Mutating a minibinder against shikimate kinase

The target is shikimate kinase from an unclassified Bacteroidota organism, an enzyme that phosphorylates shikimate on the way to the aromatic amino acids. The site combines glycine-rich loops, hydrophobic patches and charged helical surfaces.

Target sequence: MLIFLTGFMGAGKTTAGKKVAALLNYTFIDLDALIEKQTGKTIPELFSISESHFRDIESKILVKTAEAKNAVIATGGGTPCFKDNMKWMNEHGVTVYIKLAAGSLFHRLATSKKDRPLLQKKGDVALMEYIMETLRYREVYYSQSKYTIKGEDLKPDALVKLIFEGEAQLK

Starting binder, with 65 residues and three helices: MMTEEEIVEDAEFLLDFMREFLMLFNIYSPKVKRLYELRKRVVMTSKVTQEDYDEIMKLWNEVTQ

Predicted complex (target, then binder):
Amino acid sequence: MLIFLTGFMGAGKTTAGKKVAALLNYTFIDLDALIEKQTGKTIPELFSISESHFRDIESKILVKTAEAKNAVIATGGGTPCFKDNMKWMNEHGVTVYIKLAAGSLFHRLATSKKDRPLLQKKGDVALMEYIMETLRYREVYYSQSKYTIKGEDLKPDALVKLIFEGEAQLK
Amino acid sequence: MMTEEEIVEDAEFLLDFMREFLMLFNIYSPKVKRLYELRKRVVMTSKVTQEDYDEIMKLWNEVTQ
């Protein structure tokens, strides 16, 4: 079974994906790393040609994940939003939207645990507005995922339970 | 005080956020290449040294400033 994790930046797709793959004894695939391995080029090198070039390659390499028997694939925040990628993932595996509320994202960005002053500068309001607008647009794609789970305090075993109980009910 | 696991999760968050942020603005510089290399190492190893974390914070300040 292929499990595709979707969601916005900072939702915890990589962290949750590695933990879920370990629980299932599945292969963990980071899509960016796979793109670099398959092309022999870095993500910035592919983007420097054009975003359209990167997205064409991303879609092609995404399809190659179907060669894995059992895997958890952490996708980029943009991956579901381009080409037929969201449709393809729904046809070839189980998709999960790890949904992190905008307020929870901003809290993580504003936390003082590490003196990270992202939201302390003059441009911070514009950045926050851009992030919210982008999330609003991308929500149309992420919500097409077969399952949705909250990204706040996400437990890997709860995600496994959601997927496997849901799939069992479909048959 | 952060545990080792909390440090790794924070590093993954910062690196993923910066990656997506730079993609949205189509920024292509030598510093972007360094970010992707550091992210790949952290994702593959699940380990973050103090030197790694210091570099992540330096990149964070450069990307967000």

All structures and binding changes here are computed from modelled interfaces, not measured. Each round mutates the parent sequence, meaning the best binder so far. Residues belong to the binder unless marked as the target's.

1. D10F+L22P+M23W+L24K, all in helix 1. D10 forms a salt bridge with target R116, M23 rests against target F47 and F54, and L24 against target M9, Y130 and T134. L22 has no regular partner. The result is a predicted loss, and the binder can no longer be placed reliably. Proline probably disrupts the helix, and lysine may suit the hydrophobic patch poorly.

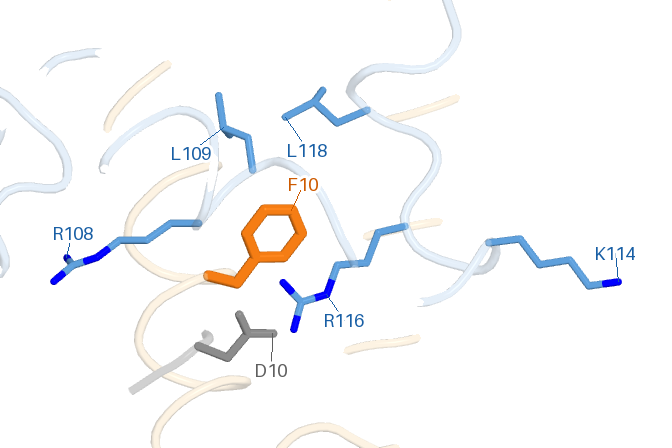
D10F with target R108, L109 and R116, showing the old side chain in gray, the new one in orange and target residues in blue. Throughout, dashed lines are the polar contacts of just the one model drawn; the text follows the consensus of the predictions, so the two can differ.

2. M2Y+F13Y+R19A+E20A. M2 grazes target K114, and F13 contacts target G10, L105, R108 and L109. R19 pairs with target D32, while E20 reaches target M9, R138 and the G77 backbone. This ranks far lower, with no dependable pose. Stripping polar interactions from helix 1 is a plausible cause, though no mutation is isolated.

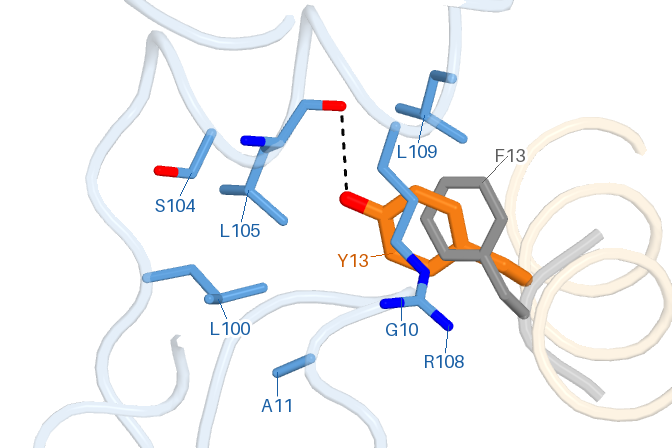
F13Y with target G10, L105, R108 and L109.

3. F13L+M57I. F13 lies between target G10 and the target helix carrying L105, R108 and L109, and M57 in helix 3 touches target R116. The pair gives a predicted gain and becomes the parent sequence. L13 keeps its neighbours except target L105, and D16 moves its hydrogen bond from target T14 to the target G10 backbone. The smaller leucine may let helix 1 settle against that loop, although I57, still on target R116, could contribute.

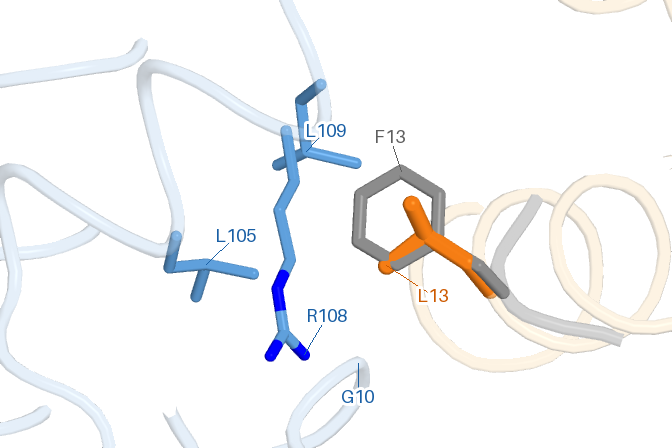
F13L beside target G10, L105, R108 and L109.

4. E9K+D16E+K40E+I57P. E9 and K40 form salt bridges with target K19 and E36, respectively. D16 meets target M9 and G10, and I57 touches target R116. A large predicted loss follows, without a reliable pose. The charge reversals likely turn attraction into repulsion, and proline may distort helix 3.

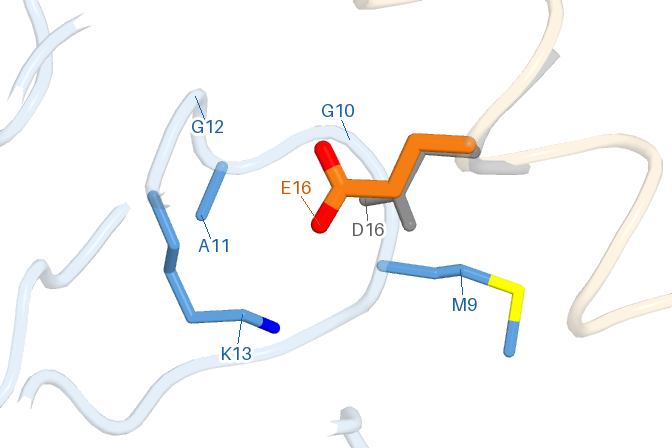
D16E with the target stretch from M9 to K13.

5. R19K+K40R. R19 in helix 1 pairs with target D32, and K40 in helix 2 with target E36. The variant ranks higher, so both mutations carry forward. The salt bridges survive, with added packing of binder K19 against target D32 and of R40 against target A33 and E36. The benefit may come from a closer fit with the charges preserved.

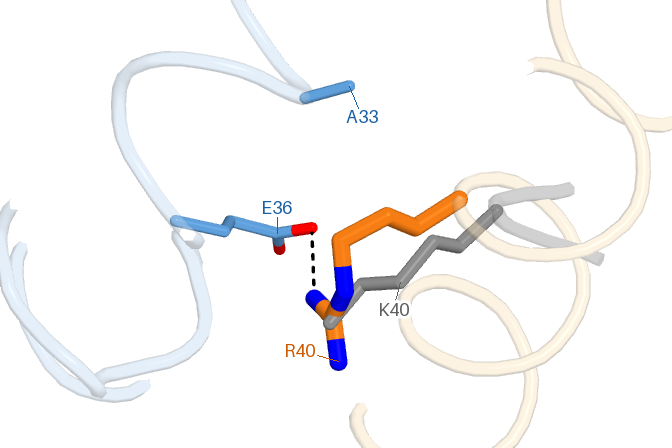
K40R with target A33 and E36.

6. M23L+Y28N+V42Y+V43E. M23 touches target F47, and loop residue Y28 covers target P44 and F47. Both helix 2 valines hydrogen-bond to target K18 through their backbones, and V43 also contacts target T14 and D30. The predicted loss is large. L23 still reaches target F47, but N28 and Y42 disengage, and E43 sits near target D30. Repulsion and lost packing probably combine.

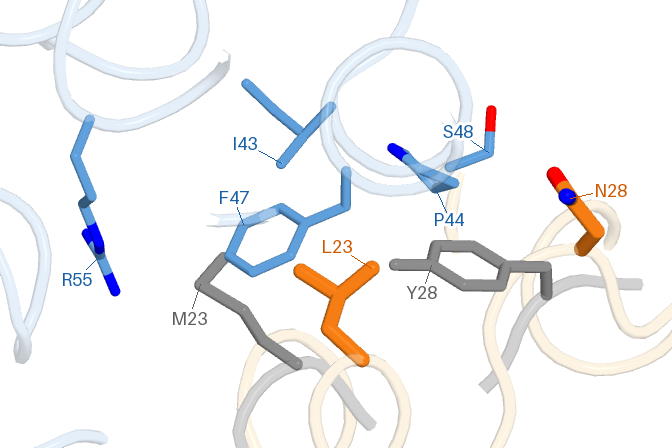
M23L and Y28N with target I43, P44 and F47.

7. E12W+Y28L+K33S+V43Y. E12 hydrogen-bonds to target T15 and pairs with target K18, while K33 meets target T42 and E45. Y28 lies on target P44 and F47, and V43 on target T14 and D30. The design ranks far lower. W12 contacts target T14 instead, L28 shifts to target S48, and S33 disengages. Y43 spreads across target K18, F28, D30 and A33, which apparently cannot offset the missing salt bridges.

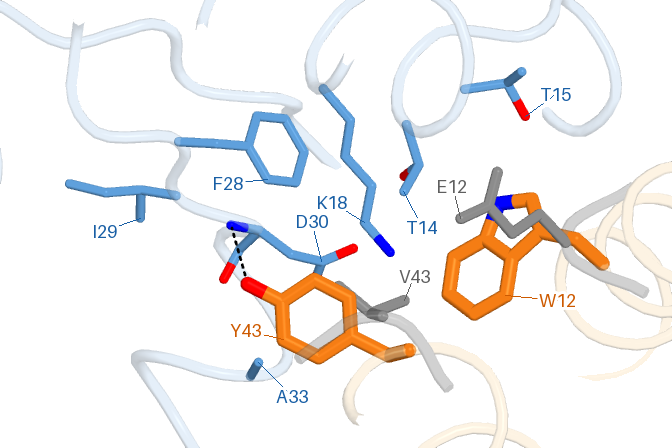
V43Y and E12W with target T14, K18, F28 and D30.

8. V32A+R39E, both in helix 2. V32 touches target P44, and R39 forms a salt bridge with target D30. This ranks lower. A32 falls short of the target, and E39 puts acid beside acid at target D30. Either change could account for the result.

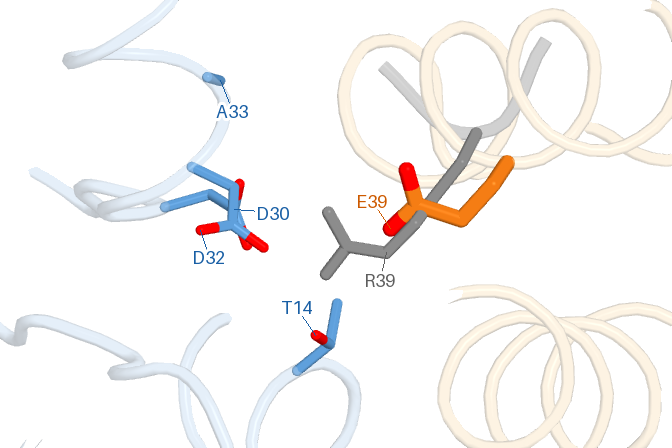
R39E with target T14, D30 and D32.

9. E12K+F17M. E12 engages target T15 and K18, while F17 nestles among target M9, L105, L109 and I131. Together they bring a large predicted loss. K12 now faces the positive target K18, M17 reaches only target G10 and L109, and L13 slips off target R108 and L109. Repulsion and poorer hydrophobic filling may both unseat helix 1.

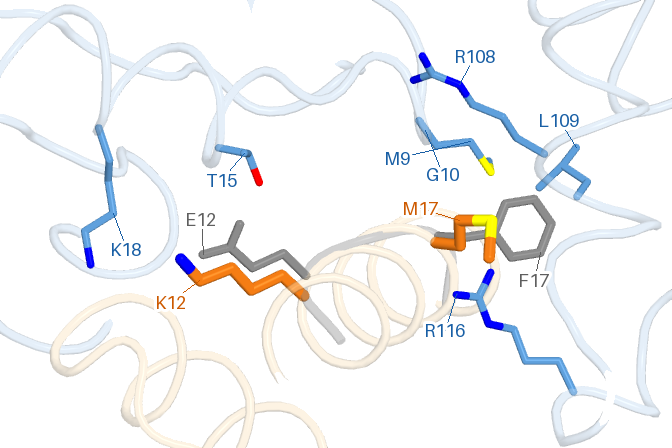
F17M and E12K with target M9, T15, K18 and L109.

10. D10T+L13A+L24F+E37I. D10 pairs with target R116, L13 contacts target G10, R108 and L109, L24 touches target M9, and E37 skims target T42. The variant ranks far lower. T10 and I37 have no steady partners, A13 loses target L109, and F24 moves to target Y130. Alanine may be too small here, but packing also changes at L14, F17 and F21, so the cause is uncertain.

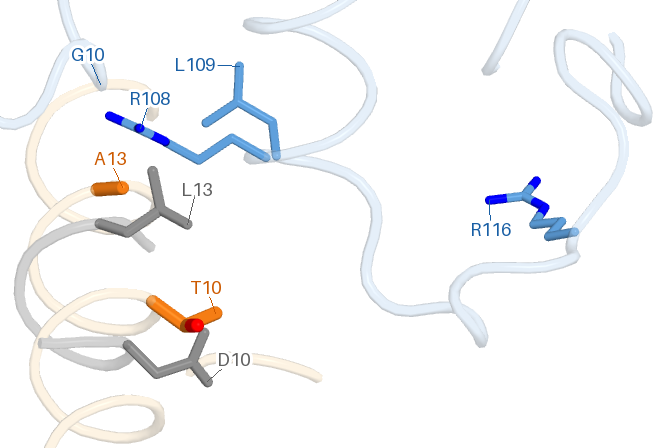
L13A and D10T with target G10, R108, L109 and R116.

11. M2E+N61Y. Near the binder's ends, M2 touches target K113 and N61 touches target P117. The ranking is essentially unchanged, and the parent sequence stays. E2 leaves the surface and Y61 only brushes target D115 and P117, suggesting that these peripheral contacts contribute little.

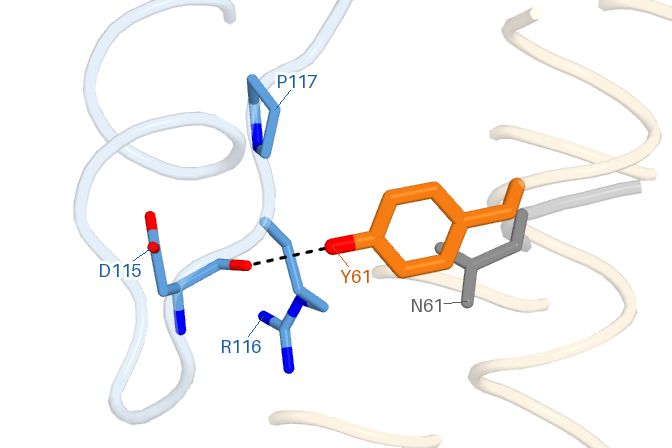
N61Y with target D115, R116 and P117.

12. F21I+K33G. F21 leans on target L127, while K33 contacts target T42 and pairs with target E45. This ranks about level and is not kept. I21 finds target M9 and I131, while G33 makes only glancing contact. Position 21 seems to accept another hydrophobic residue, and the K33 salt bridge looks dispensable, unless the effects cancel.

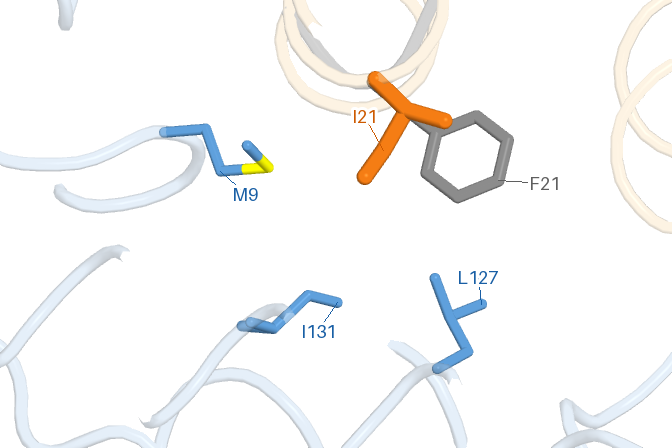
F21I with target M9, L127 and I131.

13. E9Y+N26D. E9 rests on target T15 and pairs with target K19, and loop residue N26 grazes target F47. The outcome is a large predicted loss. Y9 merely skims target T15 and R108, D26 has no steady contact, and E5 also loses target K19. Releasing that lysine is the likeliest explanation, though N26D may share responsibility.

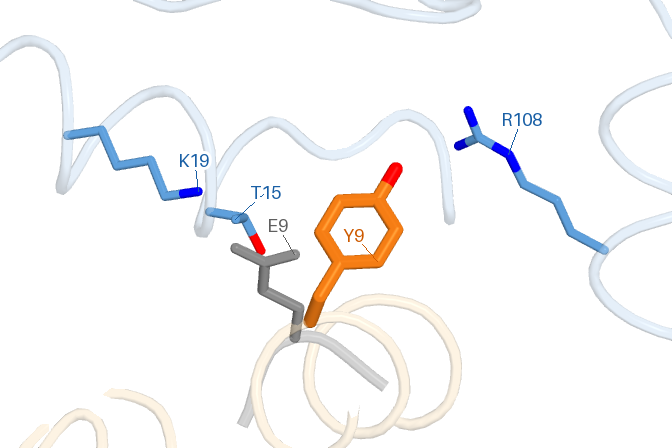
E9Y with target T15, K19 and R108.

14. F21N+F25V. Late in helix 1, both rings contact target L127, and F25 also meets target Y130. This ranks far lower and yields no trustworthy pose. Since isoleucine is tolerated at 21 in round 12, the trouble is probably polarity there, lost bulk at 25, or both.

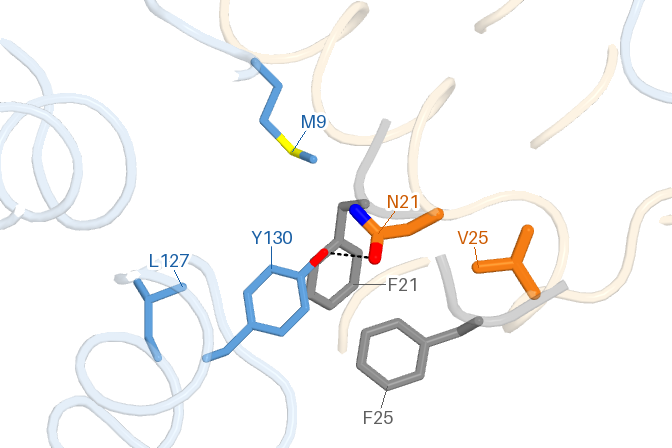
F21N and F25V with target M9, L127 and Y130.

15. E6Q+Y28F. E6 lightly contacts target K113, and Y28 covers target P44 and F47. There is no appreciable predicted change, so the parent sequence stands. Q6 has no steady partner, while F28 keeps the tyrosine's contacts. The ring appears to do the work without needing the hydroxyl.

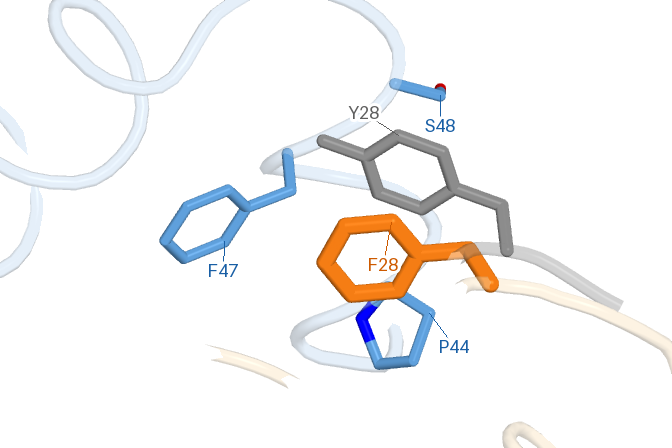
Y28F with target P44, F47 and S48.

16. M2E+D10K+V48G+N61Y. M2 touches target K113, D10 pairs with target R116, and N61 contacts target P117. Loop residue V48 has no regular partner. A predicted gain makes this the parent sequence. E2, K10 and G48 make no steady contact, and Y61 brushes target D115 to P117. Elsewhere, M44 gains target A33 and K33 packs against target E45, while E5, L13 and L14 shed contacts. M2E+N61Y is neutral in round 11, which points to D10K, V48G or the combination, but the contacts do not explain the gain.

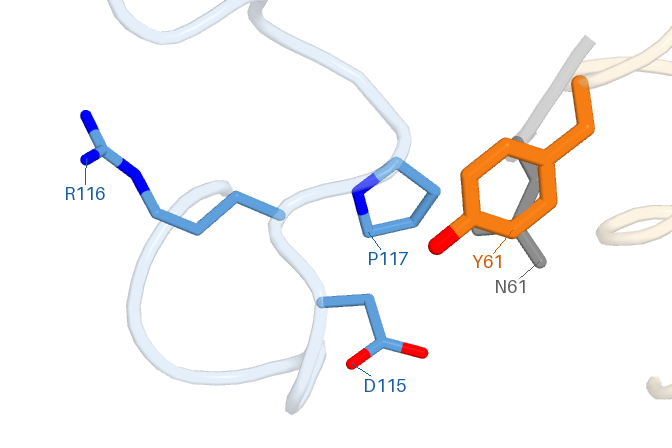
N61Y beside target D115, R116 and P117.

17. E2K+L13F+M23E+Y61N. E2 has no steady partner, L13 contacts target G10 and R108, M23 lies on target I43 and F47, and Y61 skims the target loop around R116. The design ranks far lower. F13 keeps the same neighbours, and K2 and N61 engage little or not at all. E23 stays on target F47 but approaches target D32. A charge on a hydrophobic patch, next to another acid, is the main suspect.

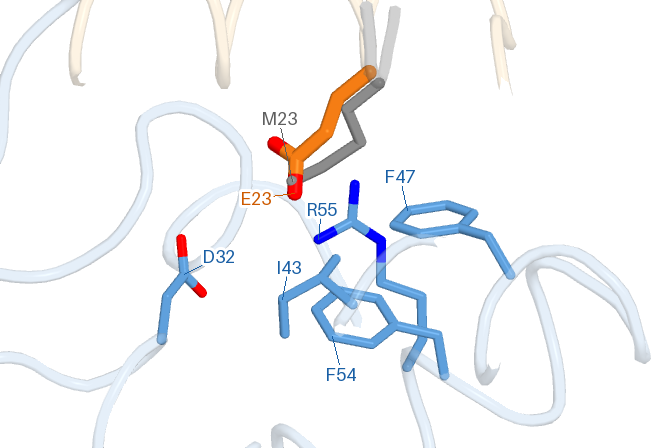
M23E with target D32, I43 and F47.

18. L13D+F17Y+N26T+I57V. L13 touches target G10 and R108, F17 contacts target M9 and L109, N26 grazes target F47, and I57 now lacks a steady partner. The predicted loss is large. D13 only skims target T15, while Y17 leaves target M9 and hydrogen-bonds to the target R108 backbone. T26 and V57 make no steady contact. Added polarity at 13 and 17 probably suits this packing surface poorly.

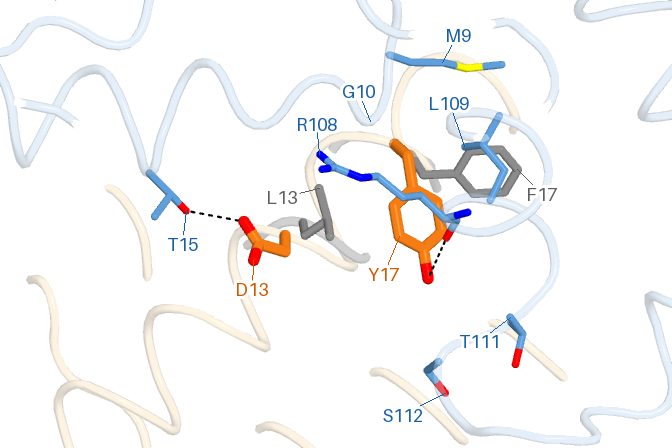
F17Y and L13D with target M9, G10, R108 and L109.

The best design comes from round 16 and ranks far higher than the start in predicted binding. It carries M2E+D10K+F13L+R19K+K40R+V48G+M57I+N61Y.

Final sequence: METEEEIVEKAELLLDFMKEFLMLFNIYSPKVKRLYELRRRVVMTSKGTQEDYDEIIKLWYEVTQ

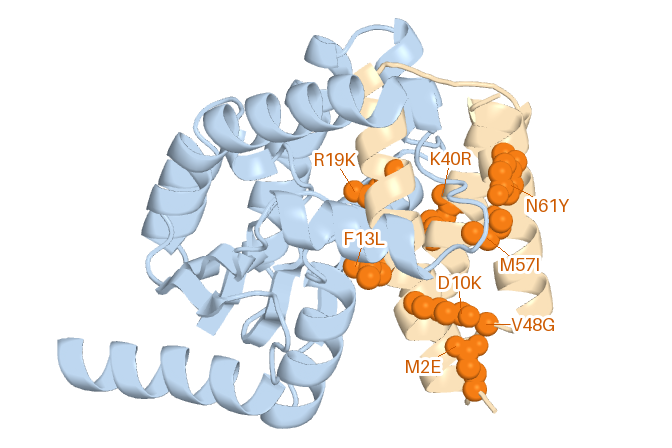
The final complex, with the target in pale blue, the binder in pale orange and side chains that differ from the start as orange spheres.

For this target, the predictions favor a hydrophobic face on helix 1. That means leucine at 13 against target G10 and R108, phenylalanine at 17 against target M9 and L109, and sizeable nonpolar residues at 21, 24 and 25 near target L127 and Y130. The target patch around I43, P44 and F47 is covered by M23, V32, Y36 and an aromatic ring at 28.

Around that packing, they favor complementary charges: acids at 9 and 12 for target K19 and K18, and bases at 19, 39 and 40 for target D32, D30 and E36, respectively. D16 and E20 supply hydrogen bonds to the target backbone at G10 and G77. Not every salt bridge appears necessary, since designs lacking those at 10 or 33 can rank level or higher.

The predictions argue against like charges facing target K18, D30 or D32, against polar or very small residues in the hydrophobic face, and against proline within helices. Because every round changes several positions, these preferences are inferences from the overall pattern.